# Antibody recognition of an acidic helical surface on arsenate reductase

The target is a glutaredoxin-type arsenate reductase from Bacteriovoracales, and the binder is an antibody Fv.

Target sequence: MKKAILIHNPRCSKSRGAKEILEEQGIEFDTIDYLKDGLKEKLLSHLPSLLGLTYKEMVREKEDVYKELGLSNKNPSDKEWIQILMKHPILIERPIFIYGERAVVARPSELVTSIL

Starting Fv: VH: QVQLTESGPGLVAPSQSLSITCTVSGFSLSDAWIHWVRQPPGKGLEWLVVISSSGTTYYNSALKSRLSISKDNSKSQVFLKMNSLQTDDTAMYYCARLLKKDYWGQGTTLTVSS VL: DIELTQSPATLSVTPGDSVSLSCRASQSIGKVLHWYQQKSHESPRLLIKYASTRMSGIPSRFSGSGSGTDFTLSINSVETEDFGMYFCQQSFGFPYTFGGGTKLEIK

The predicted pose of the binder on its target:
Amino acid sequence: MKKAILIHNPRCSKSRGAKEILEEQGIEFDTIDYLKDGLKEKLLSHLPSLLGLTYKEMVREKEDVYKELGLSNKNPSDKEWIQILMKHPILIERPIFIYGERAVVARPSELVTSIL
Amino acid sequence: QVQLTESGPGLVAPSQSLSITCTVSGFSLSDAWIHWVRQPPGKGLEWLVVISSSGTTYYNSALKSRLSISKDNSKSQVFLKMNSLQTDDTAMYYCARLLKKDYWGQGTTLTVSS
Amino acid sequence: DIELTQSPATLSVTPGDSVSLSCRASQSIGKVLHWYQQKSHESPRLLIKYASTRMSGIPSRFSGSGSGTDFTLSINSVETEDFGMYFCQQSFGFPYTFGGGTKLEIK
């Protein structure tokens, strides 16, 4: 059975749309409300490879926290990124659907089916 | 006892518009996606459109300019409209729950003839 | 749009024969392909979802296989109630699409 996880923000329309599509497809998956519950260090360490992205590519550059931390002018290490994202999960682009050894940022929501 | 029932005009003239209603029972439209699929006589199935539980819509690319879908959750009804009908729109029209569920209406026949 | 091509268009068989129906997708769709049966004057019925998962109540003589672009529905020892139309359908991407169908008929 492949591991299936939706990193979810209930207040985001794309995230709600992704969840609806996965449910209609009949996919069994766990949902993480990442703003309430946070993301674990182990998951954050694997996200770039699962997504095929760098940490900088998977974050929301327009967030106030991004600017406050001066991230456009910094080059954080992977360990530094993990700590930043654990402290400030709002920075993470959402939704993220993980299916086995692949993941996608589902913007638009329909992209969740591309990795099934 | 899940049920979907299509009702429509039966016979329409070319260039007119189609309006078909799918009435559902045994489940809430706020928890379901309702698809429309048509089948010309003696031919295959053609997917038309879906409305999601939250009201998001996805359309057949070739027919998008002529189709619209809406629903009224409180009446348990989904409405399909198609403009500028031609004779090749003659078909059996089904509303259905697909994938997670497999429930189809009995279909309603539309004949487009002058 | 993702095109599904079914072959053959018609299969004429005797009850007891085993058959394979082909569905080919115009691009890779993983395993996100489903098989429907439609008997005369009936609505379609889902047989197999996600290439190989048989729906509850579907006889074990039906099986599905494939991934990517090439998919097969197999019927071992066709029974008289199996005659009718068979369609593949993808839900990998919108718009959803059906194949053109294969007619299974008595020889």

The site comprises the target's helical residues Glu20, Ile21, Glu23, Glu24, Gln25, Glu110, Thr113 and Ser114, with Gly26, Ile27 and Leu116 in loops. Antibody residues are marked VH or VL and numbered sequentially along each chain; unmarked residues belong to the target.

Every structure and effect described here comes from computation rather than measurement. Each round is compared with the reference, the best design up to that point.

## Round 1

VH Trp33Tyr is predicted to destabilize the complex greatly. The CDR-H1 tryptophan lies against Glu20, Ile21 and Glu24, whereas tyrosine reaches only the glutamates. VH Ser54 also loses its backbone hydrogen bond to Glu20, and VH Leu99 its contact with Glu24. The broader indole probably covers nonpolar surface that a single ring cannot.

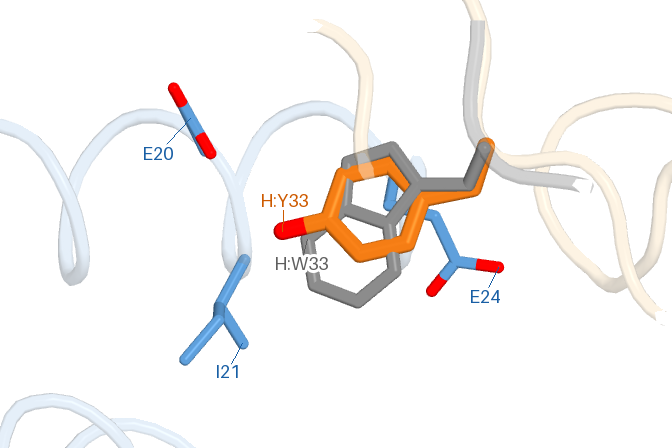
VH Trp33Tyr beside Glu20, Ile21 and Glu24, with the old side chain gray, the new one orange and target residues blue. Only one of the repeated predictions is pictured each time, with dashes for its possible hydrogen bonds; the description keeps to bonds found in a majority of the models.

## Round 2

VH Ser53Gln + VL Lys31Thr + VL Phe94Tyr gives a predicted gain and becomes the reference. In CDR-H2, VH Gln53 trades serine's hydrogen bond to Glu20 for packing against it. VL Thr31, like the lysine, only grazes Leu116, and VL Tyr94 keeps an aromatic ring on Glu110. No single change can be credited.

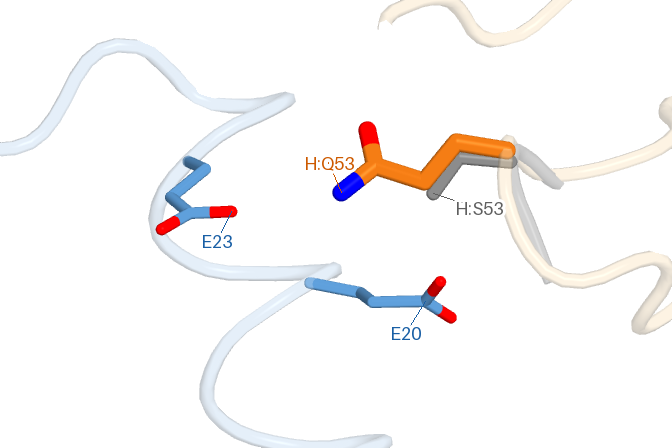
VH Ser53Gln with Glu20 and Glu23.

## Round 3

VH Leu99Asn + VL Tyr50Lys + VL Gly93Leu brings a large predicted loss, and the variant cannot be placed reliably on the target. In the reference, VH Leu99 rests on Glu24 and Gln25, VL Tyr50 hydrogen-bonds to Gln25, and VL Gly93 skims Thr113. Disturbing two partners of Gln25 may be responsible, though the added bulk at VL 93 could also contribute.

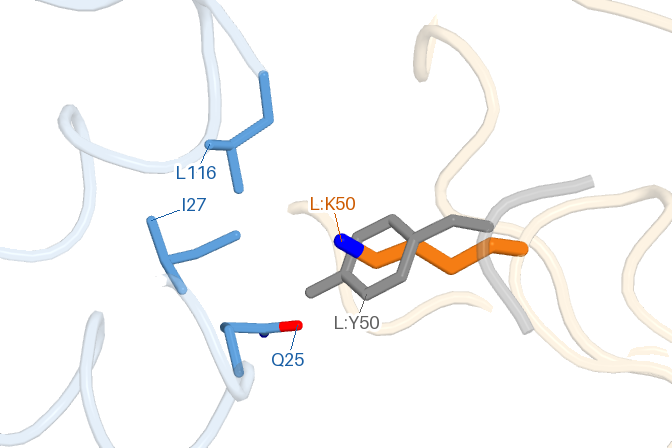
VL Tyr50Lys with Gln25, Ile27 and Leu116.

## Round 4

VH Ser30Lys + VL Thr31Ser + VL Tyr94Leu is predicted to destabilize the complex. VH 30 has no lasting target contact with either residue, and VL 31 stays at the fringe of Leu116. The visible difference is in CDR-L3, where VL Leu94 scarcely reaches Glu110. A flat ring may suit that glutamate's methylene groups better, although this change is not isolated.

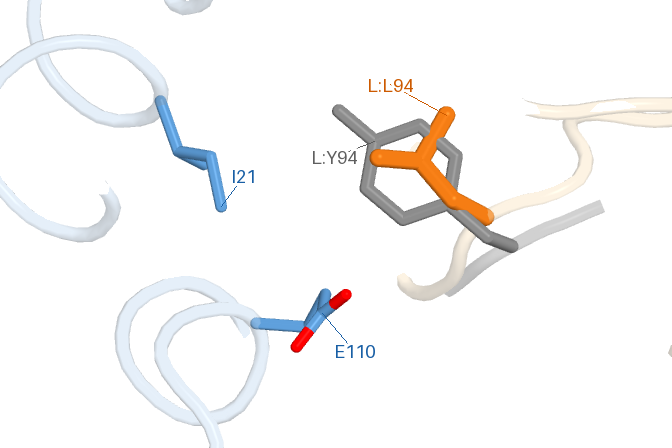
VL Tyr94Leu with Ile21 and Glu110.

## Round 5

For VH His35Tyr + VH Tyr58Phe + VH Leu98Asn, the predicted loss is large. VH Tyr35 retains histidine's hydrogen bond to Glu24 and adds packing, while VH Phe58 still lies on Glu110 but cannot hydrogen-bond to it. VH Asn98 gives up a slight contact with Glu24, and VH Leu99 comes away from Glu24 and Gln25. The changes together may displace CDR-H3.

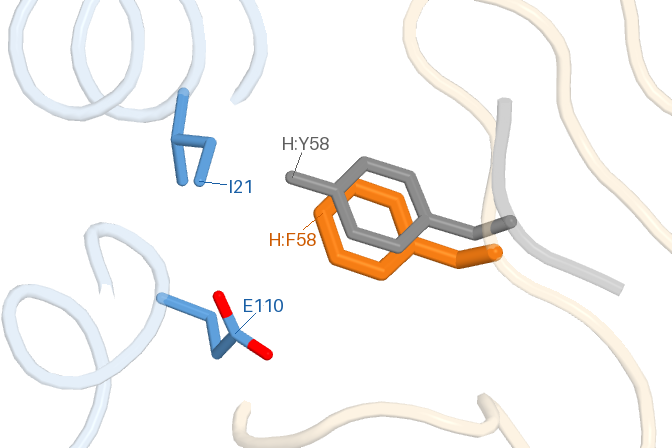
VH Tyr58Phe with Ile21 and Glu110.

## Round 6

On its own, VH Tyr58Phe gives a predicted loss, though a smaller one than the preceding combination. Removing the hydroxyl removes the hydrogen bond to Glu110, and here the ring's packing fades as well. Tyrosine apparently serves this carboxylate by offering both a donor and a surface to lie against.

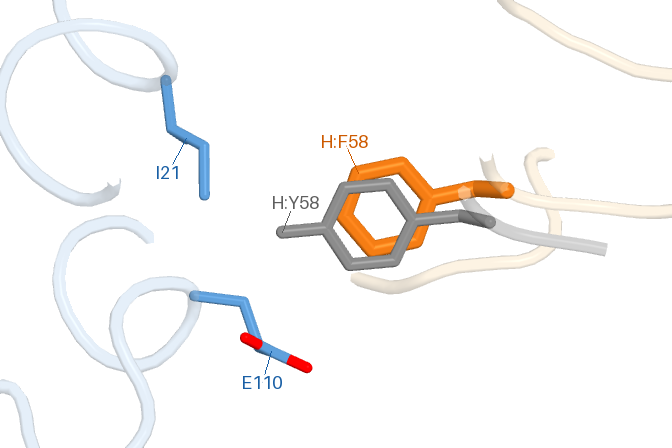
The single change VH Tyr58Phe near Ile21 and Glu110.

## Round 7

VH Trp33Tyr + VH Leu98Arg + VL Gly93Thr is predicted to destabilize the complex severely, leaving no dependable binding geometry. VH Leu98 and VL Gly93 have only marginal contacts in the reference, with Glu24 and Thr113 respectively. Replacing the tryptophan is already costly in round 1, so little can be concluded about the other changes.

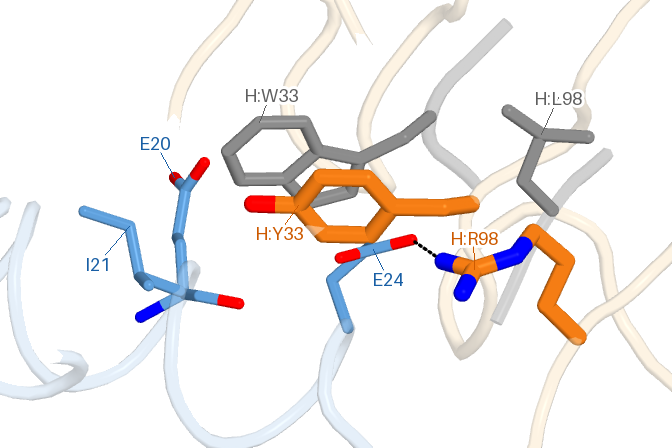
VH Trp33Tyr and VH Leu98Arg with Glu20, Ile21 and Glu24.

## Round 8

VH Lys101Asp is predicted to stabilize the complex and is carried forward. Neither residue at this CDR-H3 position holds a contact with the target, and simple charge complementarity would favor lysine near an acidic site. The contacts do not explain the result; an effect on loop conformation is one possibility.

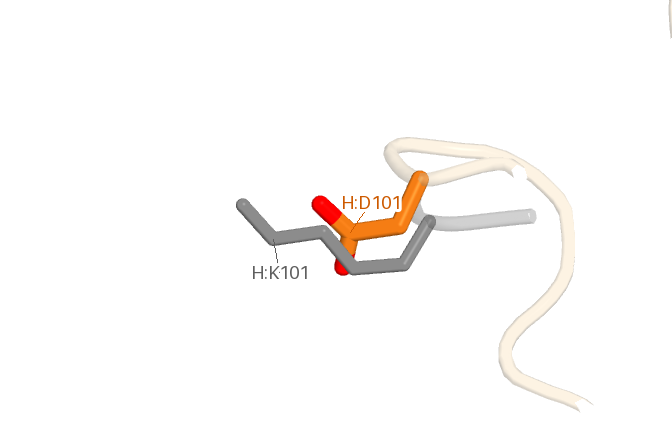
VH Lys101Asp, with no target residue close enough to be drawn.

## Round 9

A large predicted loss follows VL Val32Glu, and the arrangement of the complex becomes uncertain. In the reference this CDR-L1 valine packs against Leu116. Glutamate probably fails because it brings a charge, costly to strip of water, into a nonpolar contact.

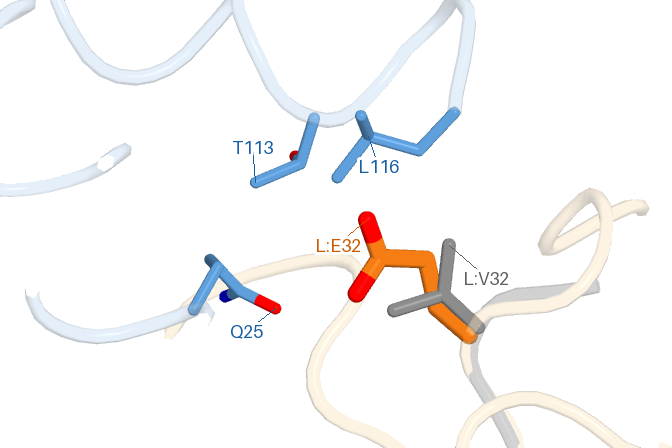
VL Val32Glu, laid onto the earlier design's pose, with Gln25, Thr113 and Leu116.

## Round 10

VH Trp33Asn is predicted to destabilize the complex sharply, and no trustworthy pose emerges. A small amide has little surface with which to cover Glu20, Ile21 and Glu24. Taken with the tyrosine result, this suggests that the position needs the full breadth of the indole.

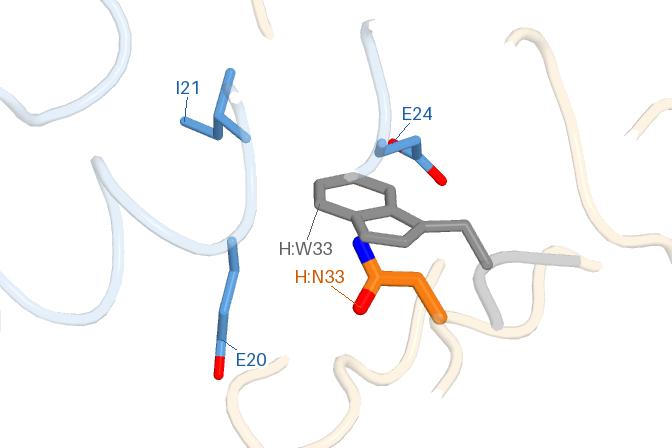
VH Trp33Asn with Glu20, Ile21 and Glu24.

## Round 11

VL Ser91Val produces a large predicted loss. The CDR-L3 serine hydrogen-bonds to Gln25 through both backbone and side chain, and valine preserves only the backbone bond. VH Tyr58 also loses its hold on Glu110. The branched, nonpolar side chain may both deprive Gln25 of a partner and shift the Fv.

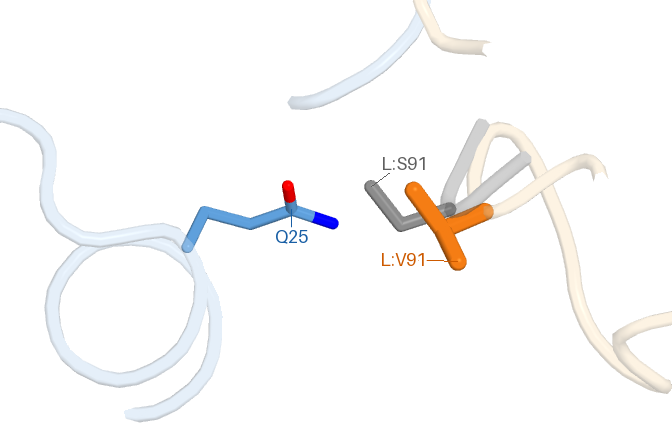
VL Ser91Val with Gln25.

## Round 12

With VL Gly30Phe, the complex is predicted to be much less stable. Glycine only brushes Leu116, whereas phenylalanine makes new contacts with Arg102 and Ser114. These contacts do not account for the loss. CDR-L1 may need glycine's backbone freedom, or may lack room for a ring.

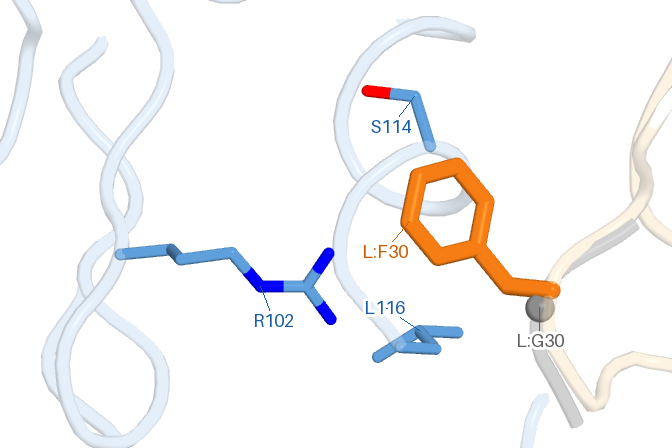
VL Gly30Phe with Arg102, Ser114 and Leu116.

## Round 13

VH Asp102Glu leaves predicted stability essentially unchanged and is not retained. Neither acidic side chain engages the target steadily. VH Leu99 loses its packing on Glu24 at no evident cost, suggesting that this contact is dispensable.

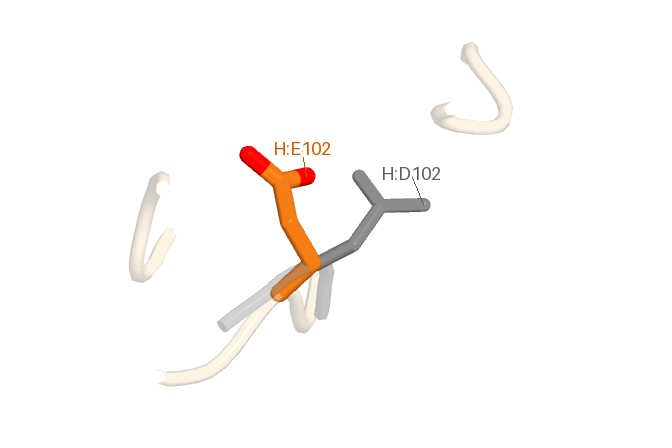
VH Asp102Glu, with no target residue near enough to be shown.

## Round 14

VH Gln53Lys results in a predicted loss. In the current reference, the glutamine packs on Glu20 and also hydrogen-bonds to Glu23. Lysine keeps the packing and forms a salt bridge with Glu23, while VH Lys100 gains contact with Glu24. The outcome runs against these contacts; perhaps the ion pair does not repay the cost of desolvating and ordering a lysine.

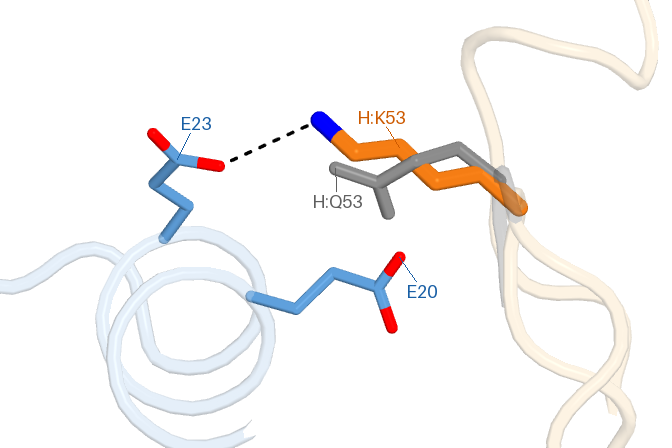
VH Gln53Lys with Glu20 and Glu23.

## Round 15

VH Ser52Asn is predicted to be roughly neutral, and the reference stands. Asparagine takes over serine's hydrogen bond to Glu20, although VH Gln53 loses its bond to Glu23 and VH Ser54 its backbone bond to Glu20. Either small donor seems adequate here.

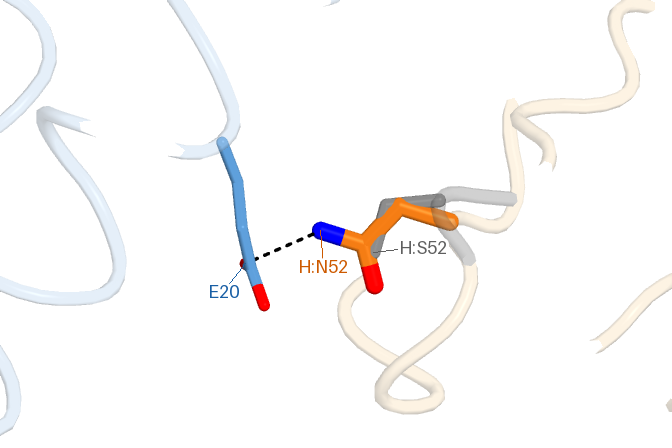
VH Ser52Asn with Glu20.

## Round 16

VH Lys100Thr + VL Tyr50Leu + VL Tyr96Leu is predicted to destabilize the complex strongly. VH Thr100 keeps the main-chain hydrogen bond to Glu24 and packs on Glu24, Gln25 and Gly26. Both leucines, however, forfeit the tyrosines' hydrogen bonds to Gln25, and VH Ser54 loses its backbone bond to Glu20. Leaving the Gln25 amide short of polar partners is a likely cause, though the changes are not separated.

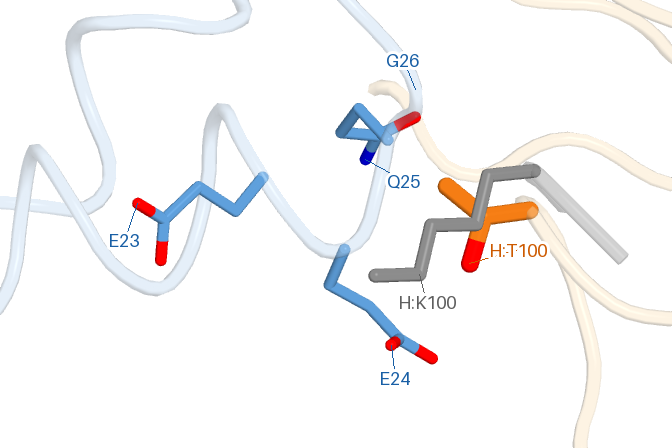
VH Lys100Thr with Glu23, Glu24, Gln25 and Gly26.

## Round 17

VH Asp102Pro yields a predicted gain and becomes the reference. Proline has no steady target contact either, but nearby VH Lys100 now packs on Glu23 and Glu24, while VH Leu99 leaves Glu24. Since glutamate here is neutral in effect, the benefit may come from restraining CDR-H3 or from removing a negative charge.

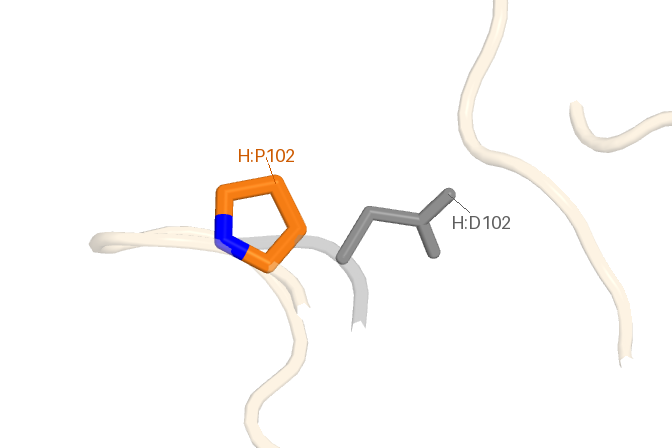
VH Asp102Pro, with no target residue within drawing range.

## Round 18

VL Tyr50Asn is predicted to destabilize the complex. The CDR-L2 tyrosine hydrogen-bonds to the backbone and side chain of Gln25 and packs on Gln25, Ile27 and Leu116. Asparagine makes only glancing contact with Gln25 and Ile27, and VH Lys100 slips off Glu23. Polarity alone seems insufficient without the ring's reach.

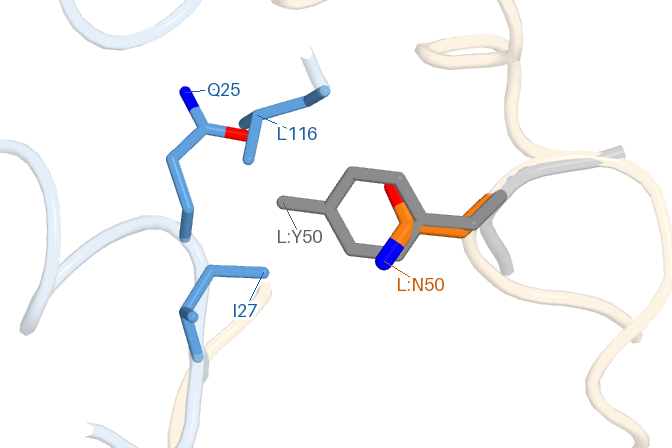
VL Tyr50Asn with Gln25, Ile27 and Leu116.

## The final design

The best design is that of round 17, carrying VH Ser53Gln + VH Lys101Asp + VH Asp102Pro + VL Lys31Thr + VL Phe94Tyr. It shows a large predicted gain over the starting Fv, and its interface is modelled with confidence.

Final Fv: VH: QVQLTESGPGLVAPSQSLSITCTVSGFSLSDAWIHWVRQPPGKGLEWLVVISQSGTTYYNSALKSRLSISKDNSKSQVFLKMNSLQTDDTAMYYCARLLKDPYWGQGTTLTVSS VL: DIELTQSPATLSVTPGDSVSLSCRASQSIGTVLHWYQQKSHESPRLLIKYASTRMSGIPSRFSGSGSGTDFTLSINSVETEDFGMYFCQQSFGYPYTFGGGTKLEIK

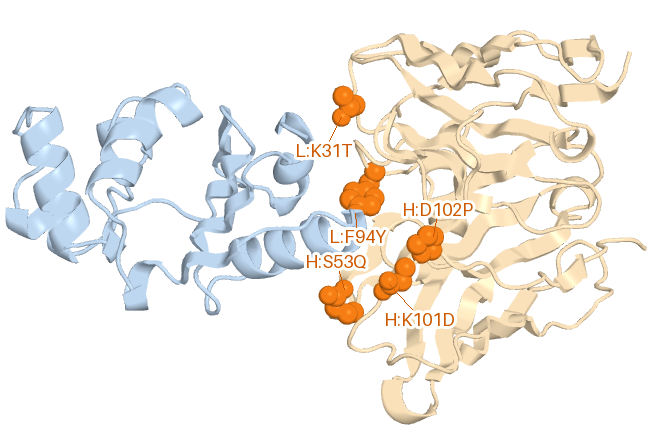
The whole final complex, with the target pale blue, the binder pale orange and side chains that differ from the start as orange spheres.

## What the target asks of a binder

The predictions favor a broad tryptophan at VH 33 over Glu20, Ile21 and Glu24, with uncharged donors around the glutamates: VH Ser52 and Ser54 for Glu20, VH Gln53 for Glu23, VH His35 for Glu24 and VH Tyr58 for Glu110. Gln25 is best served by hydrogen bonds from VL Tyr50, Ser91 and Tyr96, with VH Leu99 packed alongside. The backbones of VH Lys100 and VL Phe92 add bonds to Glu24 and Thr113, and a ring at VL 94 appears to suit Glu110. Away from direct contact, aspartate at VH 101 and proline at VH 102 are favored.

The predictions disfavor smaller side chains at VH 33 or VL 50, loss of the hydroxyl at VH 58 or VL 91, a carboxylate at VL 32 and a bulky ring at VL 30. Acidic as the site is, a lysine salt bridge from VH 53 is predicted to serve it less well than glutamine's hydrogen bond.